The nanobody covered a surface of a DUF3499 family protein from Cryobacterium where aromatic strand residues lie among loops and short helical stretches.

Target: MTFRPCSRVACLEPSVATLTFDYGESLAVLGPLSGRKEPHSFDLCSRHAERTSAPQGWQLMRHRFVADDPDSPR

Starting nanobody: QVQLVESGGGLVQAGGSLRLSCAASGFTSDYYIMHWYRQAPGKEREWVAAISSRDGSTHYADSVKGRFTISRDNAKNTVYLQMNSLKPEDTAVYYCNVIRLGRGGELLDYWGQGTQVTVSA

Predicted starting complex, target first:
């Protein structure tokens, strides 16, 4: 597995999540670490993923990281 | 602290071109995404284009694809928007915006004061 460090400056923790952006919908999506490094995204360790937020005027969608959550509304 | 100053706006005839500049100060080695937004009178502010500081990759709103080009000069910490084939519908105040990660992982956003672009028929 290729090591992908957290995108926060000076953070050396491995990433577990990818924060991506849908500019047309003003939507930030926090989901599982993407299979490839994505342009226009932030890769985040668990600590920074927990604390992240969307830009002003945008919505943040936290895609579930919990496996086997059949009650997710989507 | 981050400051963004836009320039390059003006009055231009339809079909013409303008190049906008956004000079950024107060950050150098952070990973950030720079954007252009615009707001026409009586309309909501809309996103126009984005460029990543990591690899220079770009994205465009459908309404400007093929006509506008975002680019940056990393050495000067400056982002440009080359606007070609301008239409009256492109008339708006154009804003520079940056998002980056704060110390705790929160997204921080910064806005310039805007530059007016007017495209006459």

Residues are numbered sequentially along each chain, without an antibody scheme, and every swap is in the binder. All structures and binding effects here are model predictions, which experiments might not bear out. The starting design was the first baseline.

In p.Ser52Gln, the swap replaced a CDR2 serine that grazed target His40. The mutant was predicted to bind worse. It had no reliable pose, and glutamine may be too long for this spot.

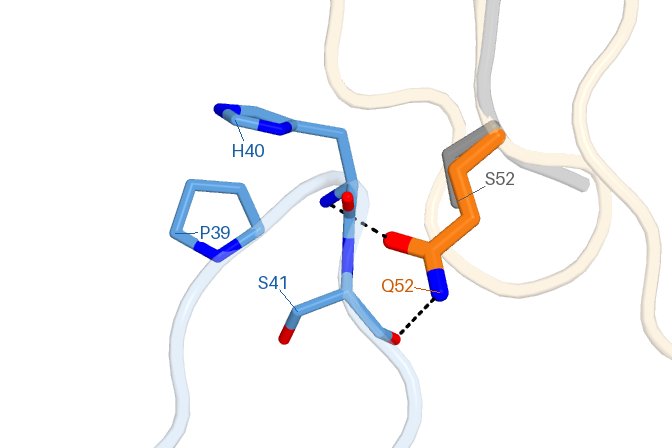
p.Ser52Gln near target Pro39, His40 and Ser41, with the old side chain gray, the new one orange and target residues blue. Dashes in these pictures mark polar contacts in a single prediction; the discussion ignores those that don't recur across predictions.

For p.Asp30Asn/p.Gly105Ile, the CDR1 aspartate had rested against target Val9, and the CDR3 glycine's backbone had hydrogen-bonded to target Thr52. The predicted effect was negative. No dependable pose emerged; a branched side chain may crowd the glycine's place, though either swap could be responsible.

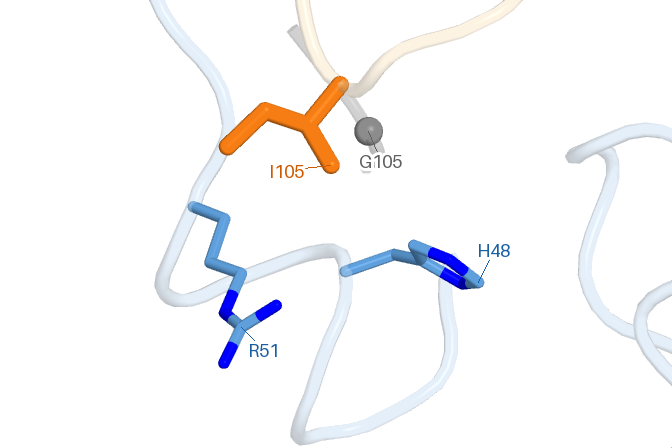
p.Gly105Ile near target His48 and Arg51.

The mutant p.Gly104Asp altered a CDR3 residue that brushed target His48 and Arg51. Predicted binding was essentially unchanged. Aspartate only skimmed those residues and target Arg47, forming no salt bridge with either arginine.

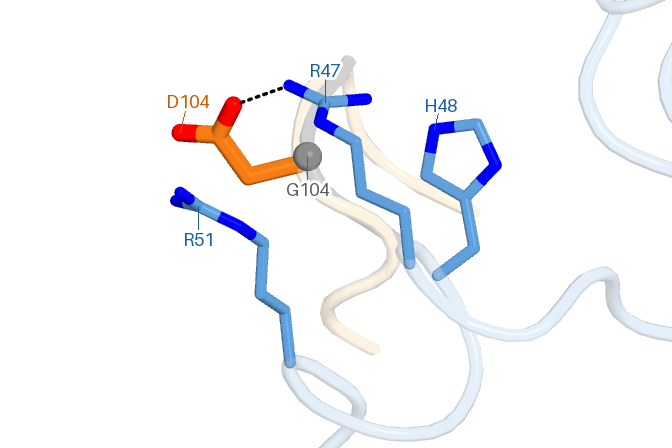
p.Gly104Asp near target Arg47, His48 and Arg51.

In p.Gly104Trp/p.Leu107Val, the same glycine changed along with a CDR3 leucine that lay against target Leu19, Phe21, Phe42 and Ser53 through Pro55. The pair was computed to be favorable and became the baseline. Trp104 lay on target Arg51, plausibly because a broad ring suits arginine's flat, charged end. Val107 gave up Leu19 and Phe42 but kept the backbone hydrogen bond to Ser53, while binder Ile99 picked up Phe42. The swaps' separate shares were unknown.

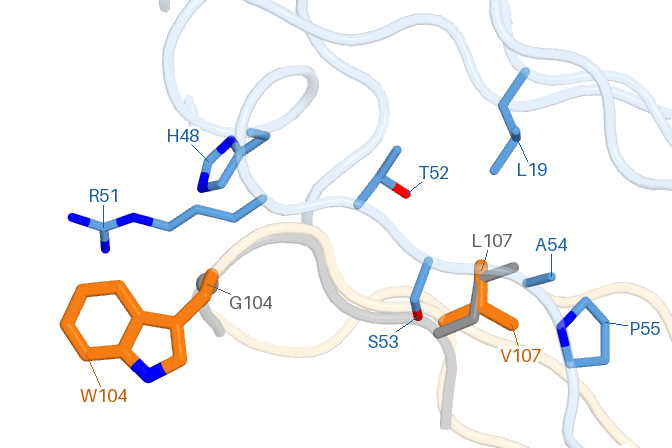
p.Gly104Trp/p.Leu107Val with target Leu19, His48 and Arg51 through Pro55.

The CDR3 pair p.Leu101Ala/p.Gly102Asp replaced a leucine nestled among target Ser7, Arg8, Phe42 and Leu44, and a glycine whose backbone bonded to Arg8. This mutant was predicted to bind far worse. Its placement was uncertain. Alanine probably left a hydrophobic space unfilled, and aspartate may have strained the loop.

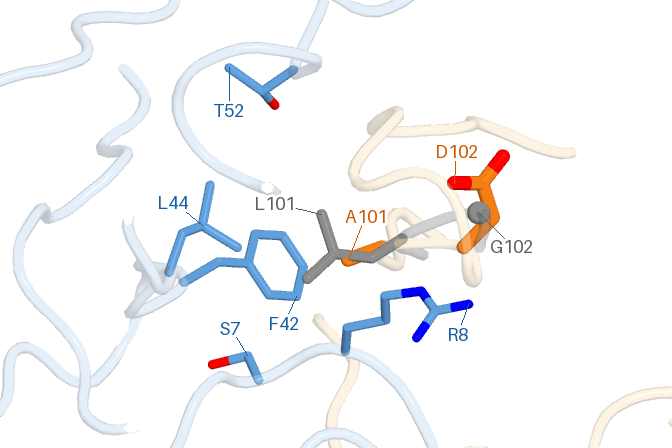
p.Leu101Ala/p.Gly102Asp with target Ser7, Arg8, Phe42 and Leu44.

With p.Trp104Gly/p.Asp109Thr, the ring on target Arg51 was removed, as was a CDR3 aspartate hydrogen-bonded to the backbone of target Gln56. The predicted effect was negative. Both new residues made only glancing contact, and a bond gained between binder Arg103's backbone and target Arg8 apparently did not compensate.

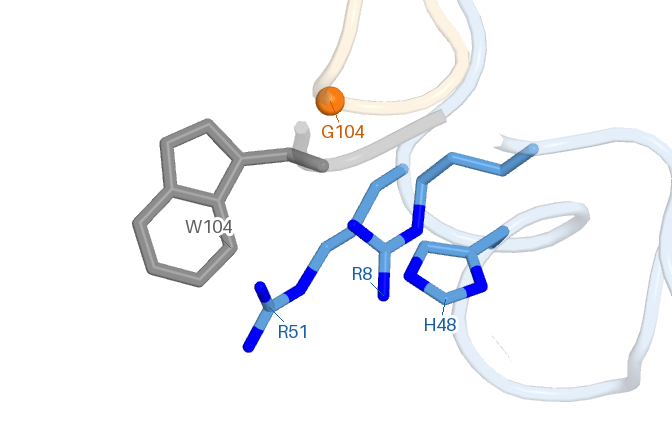
p.Trp104Gly near target Arg8, His48 and Arg51.

The swap p.Ile33Asp changed a CDR1 residue seated against target Phe21, His40 and Phe42. It was computed to be strongly unfavorable. The model found no trustworthy pose, likely because a carboxylate among these rings would lose water and offer little hydrophobic contact.

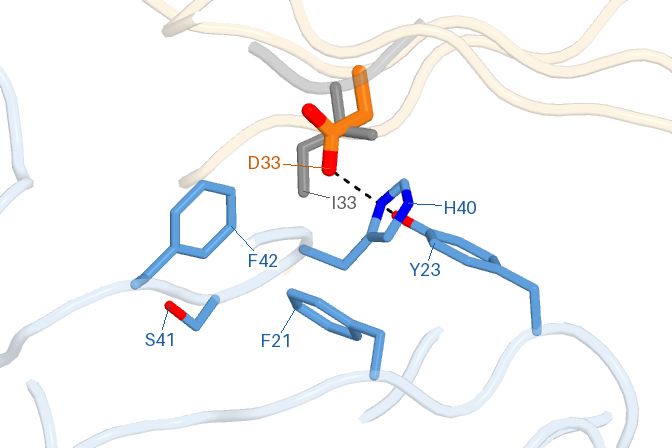
p.Ile33Asp with target Phe21, Tyr23, His40 and Phe42.

In p.Asp30Gln/p.Leu101Asp, the old residues had touched target Val9 and the patch around target Phe42 and Leu44, respectively. The mutant was predicted to bind much worse. No convincing pose remained. A charge on that nonpolar patch seemed the likelier cause, although the swaps were not separated.

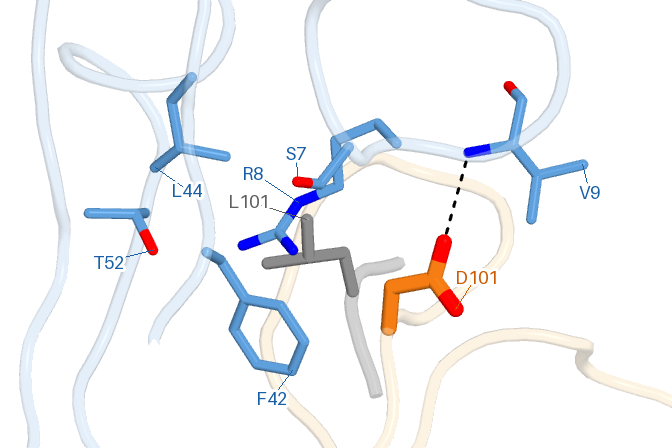
p.Leu101Asp with target Ser7, Arg8, Phe42 and Leu44.

Two charges were reversed in p.Arg103Asp/p.Asp109Lys, where the CDR3 arginine had bonded through its backbone to target His48, and the aspartate to target Gln56. The predicted effect was strongly negative. The complex was poorly defined. Lysine cannot accept a hydrogen bond as aspartate does, which may have contributed.

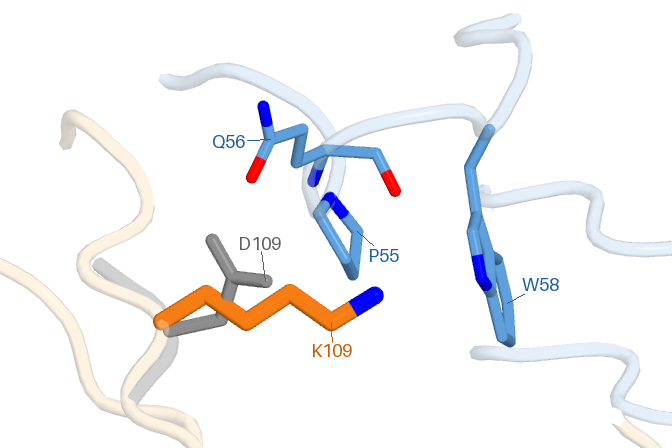
p.Asp109Lys, laid onto the earlier design's pose, near target Pro55, Gln56 and Trp58.

The mutant p.Arg54His/p.Arg103Glu replaced a CDR2 arginine close to the like charge of target Lys37, and the arginine bonded to target His48. The computed effect was about neutral. His54 hardly reached Lys37, and Glu103 preserved the backbone bond. Position 103 thus seemed able to carry either charge, pointing suspicion for the previous result toward Lys109.

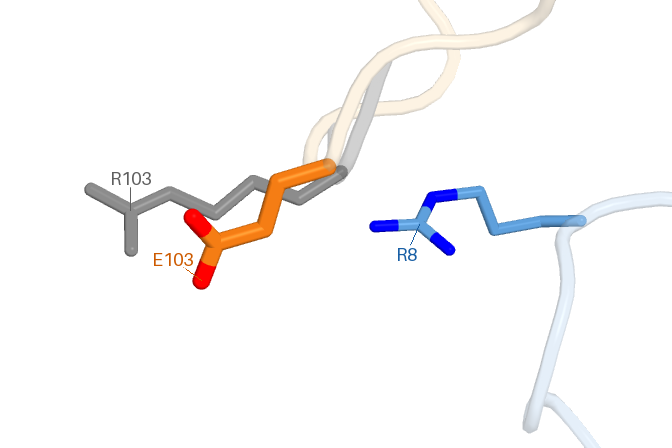
p.Arg103Glu near target Arg8.

For p.Ser57Ile/p.Leu101Tyr, the CDR2 serine had leaned on target Pro39, and the leucine on target Ser7, Arg8, Phe42 and Leu44. The combination was computed to be highly unfavorable. It lacked a credible pose. Smaller, charged and larger residues at 101 had now all fared badly, suggesting a close fit for leucine, though each came with another swap.

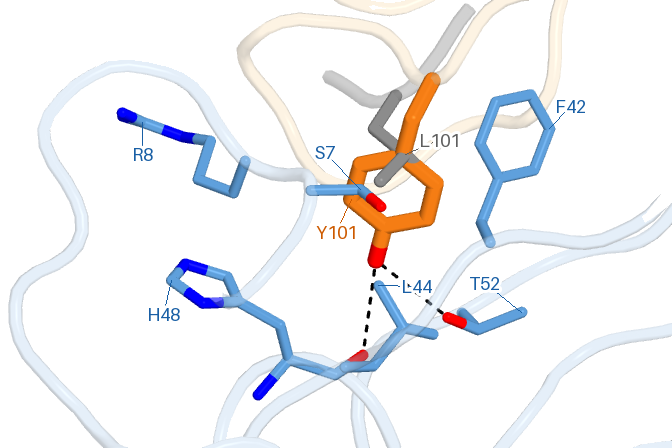
p.Leu101Tyr with target Ser7, Arg8, Phe42 and Leu44.

The CDR2 swap p.Ala50Pro changed a residue in contact with target Tyr23. This mutant was predicted to bind better and became the baseline. Proline reached both Tyr23 and target His40, perhaps because its ring filled more of the space beside them. Binder Ser57 gained a backbone bond to His40, while binder His59 lost its packing there.

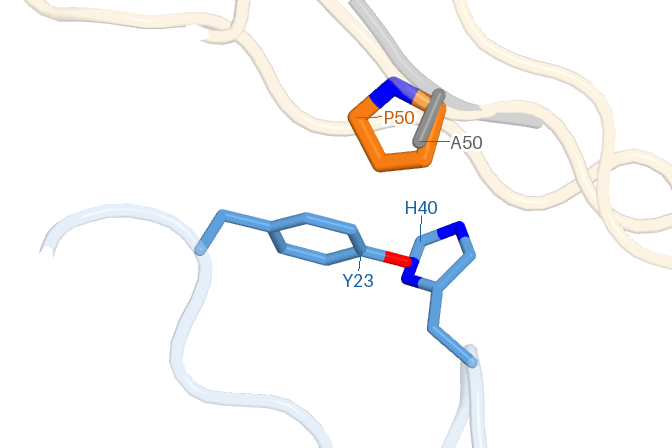
p.Ala50Pro with target Tyr23 and His40.

In p.Arg54Glu/p.Arg100Phe, one arginine had faced target Lys37, and the other, in CDR3, had grazed target Phe42. The predicted effect was positive, and both swaps were carried forward. Glu54 formed a salt bridge with Lys37, whereas Phe100 stayed marginal, so turning repulsion into attraction was the likelier, though unproven, explanation. Binder Ser52 gained hydrogen bonds to target His40, while binder Ser57 lost its own and binder Tyr31 let go of target Ser41 and Phe42.

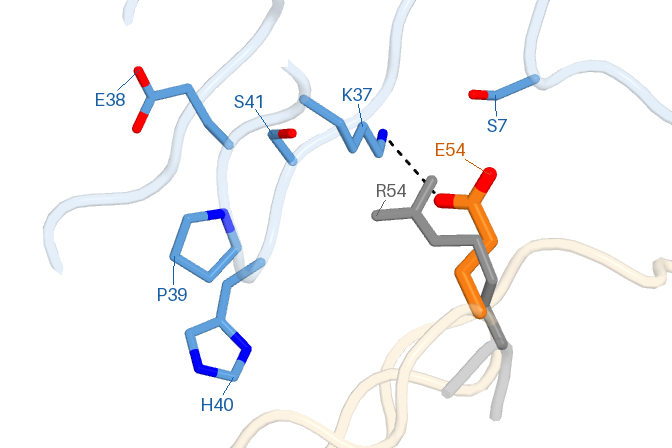
p.Arg54Glu with target Lys37, Pro39 and His40.

The pair p.Asp30Trp/p.Thr58His replaced residues that by then only brushed target Val9 and His40, respectively. It was computed to be unfavorable. Trp30 settled on Val9, His58 had no lasting contact, and binder Tyr31 and Val107 gained target Phe42. The loss of binder Ser52's bonds to His40 may have outweighed the added packing.

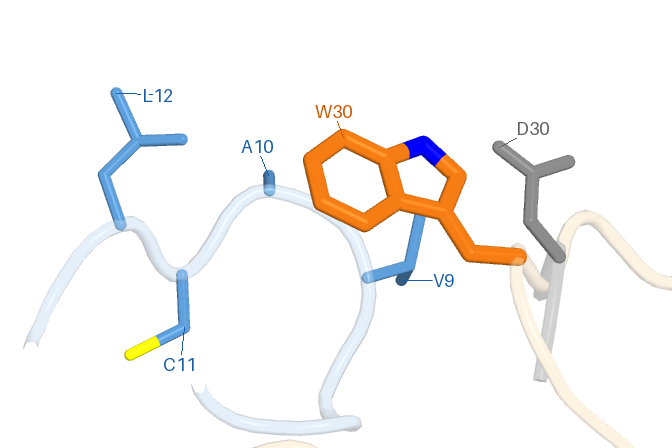
p.Asp30Trp near target Val9 through Leu12.

In p.Gly105Val/p.Val107Leu, the glycine had bonded to target Thr52, and the valine had sat against target Phe21, Ser53 and Pro55. The mutant was predicted to bind far worse. Its pose was unresolved. Leu107 had been accommodated in the starting design, so branching at 105 was the stronger suspect.

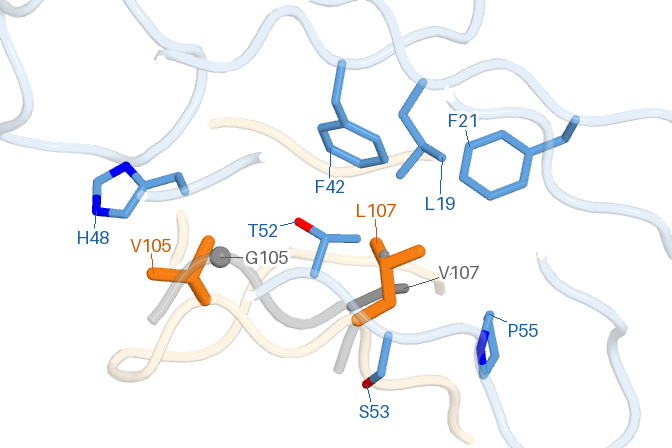
p.Gly105Val/p.Val107Leu with target Phe21, Phe42, Thr52, Ser53 and Pro55.

The mutant p.Trp104Ser/p.Val107Leu changed that valine together with the tryptophan on target Arg51. Here the predicted effect was strongly negative. Leu107 added contacts with target Phe42 and Ala54, but Ser104 scarcely met Arg51, and binder Ser52 lost its bonds to target His40. Both mutants that removed the tryptophan had declined, consistent with a role for its ring.

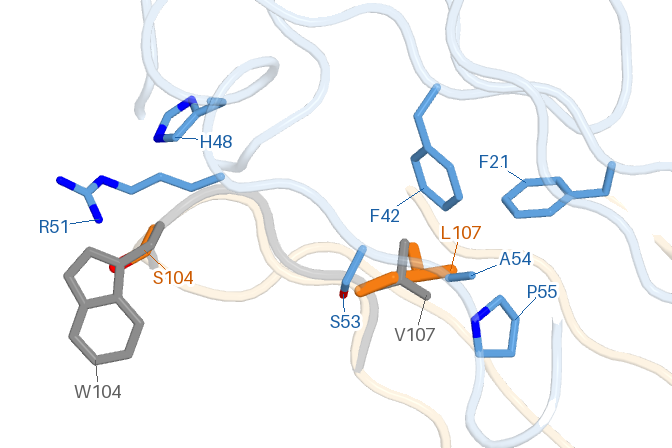
p.Trp104Ser/p.Val107Leu with target Phe21, Phe42, Arg51 and Pro55.

With p.Ser29Val, the swap fell on a CDR1 serine lightly touching target Ser7 and Val9. The result was computed to be unfavorable. Valine pressed against Val9 and binder Ser57 regained its bond to target His40, but the Ser52 bonds and Glu54 salt bridge disappeared. Extra packing at this edge may have shifted CDR2.

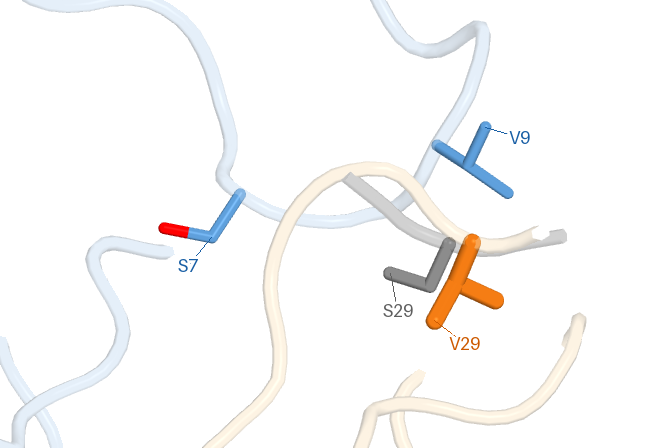
p.Ser29Val near target Ser7 and Val9.

In p.Arg103Ala/p.Gly105Val, the old residues had made backbone bonds to target His48 and Thr52, respectively. The mutant was predicted to bind much worse. Ala103's backbone bonded to target Arg8 instead, and Val105 made no persistent contact. Binder Leu101 lost target Leu44 and Trp104 lost target Arg51, suggesting that the loop had moved, possibly to accommodate valine.

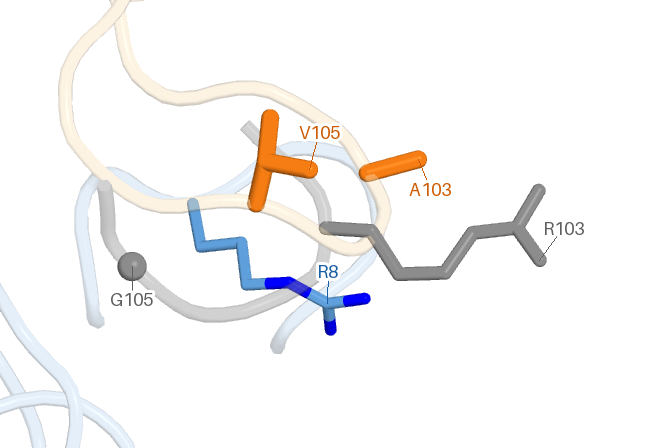
p.Arg103Ala/p.Gly105Val near target Arg8, with the old binder laid onto the new pose.

The best design carried p.Ala50Pro/p.Arg54Glu/p.Arg100Phe/p.Gly104Trp/p.Leu107Val. It was predicted to bind far better than the start, with a confidently modelled interface.

Final nanobody: QVQLVESGGGLVQAGGSLRLSCAASGFTSDYYIMHWYRQAPGKEREWVAPISSEDGSTHYADSVKGRFTISRDNAKNTVYLQMNSLKPEDTAVYYCNVIFLGRWGEVLDYWGQGTQVTVSA

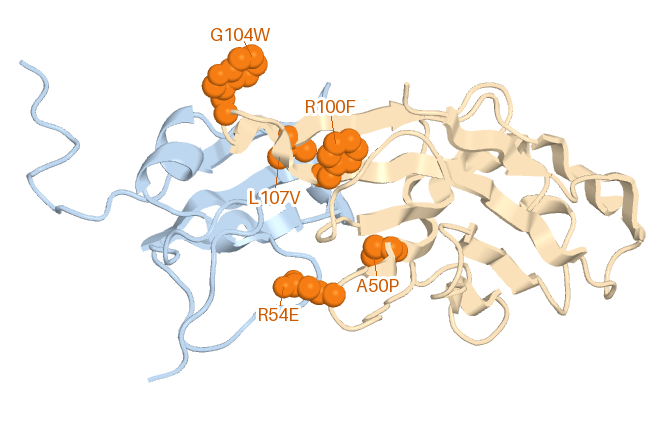
The final complex, with the target pale blue, the binder pale orange and side chains that differ from the start as orange spheres.

The predictions favored a nonpolar center, with binder Ile33, Ile99, Leu101 and Val107 covering target Phe21, Phe42, Leu44 and Pro55, and Pro50 joining binder His35, Trp47 and His59 around target Tyr23. Around this, they favored a small polar residue at 52 for target His40, an acid at 54 for target Lys37, a broad aromatic at 104 for target Arg51, and aspartate at 109 for the backbone of target Gln56. CDR3 also held target Arg8, His48, Thr52 and Ser53 through its backbone, with glycine apparently preferred at 102 and 105. The predictions argued against charge in the center, resizing Leu101, branching at 105 and extra bulk toward target Val9. Only the preferences at 33, 50, 52 and 29 were shown by single swaps; the rest came from paired swaps or modelled contacts and were less certain.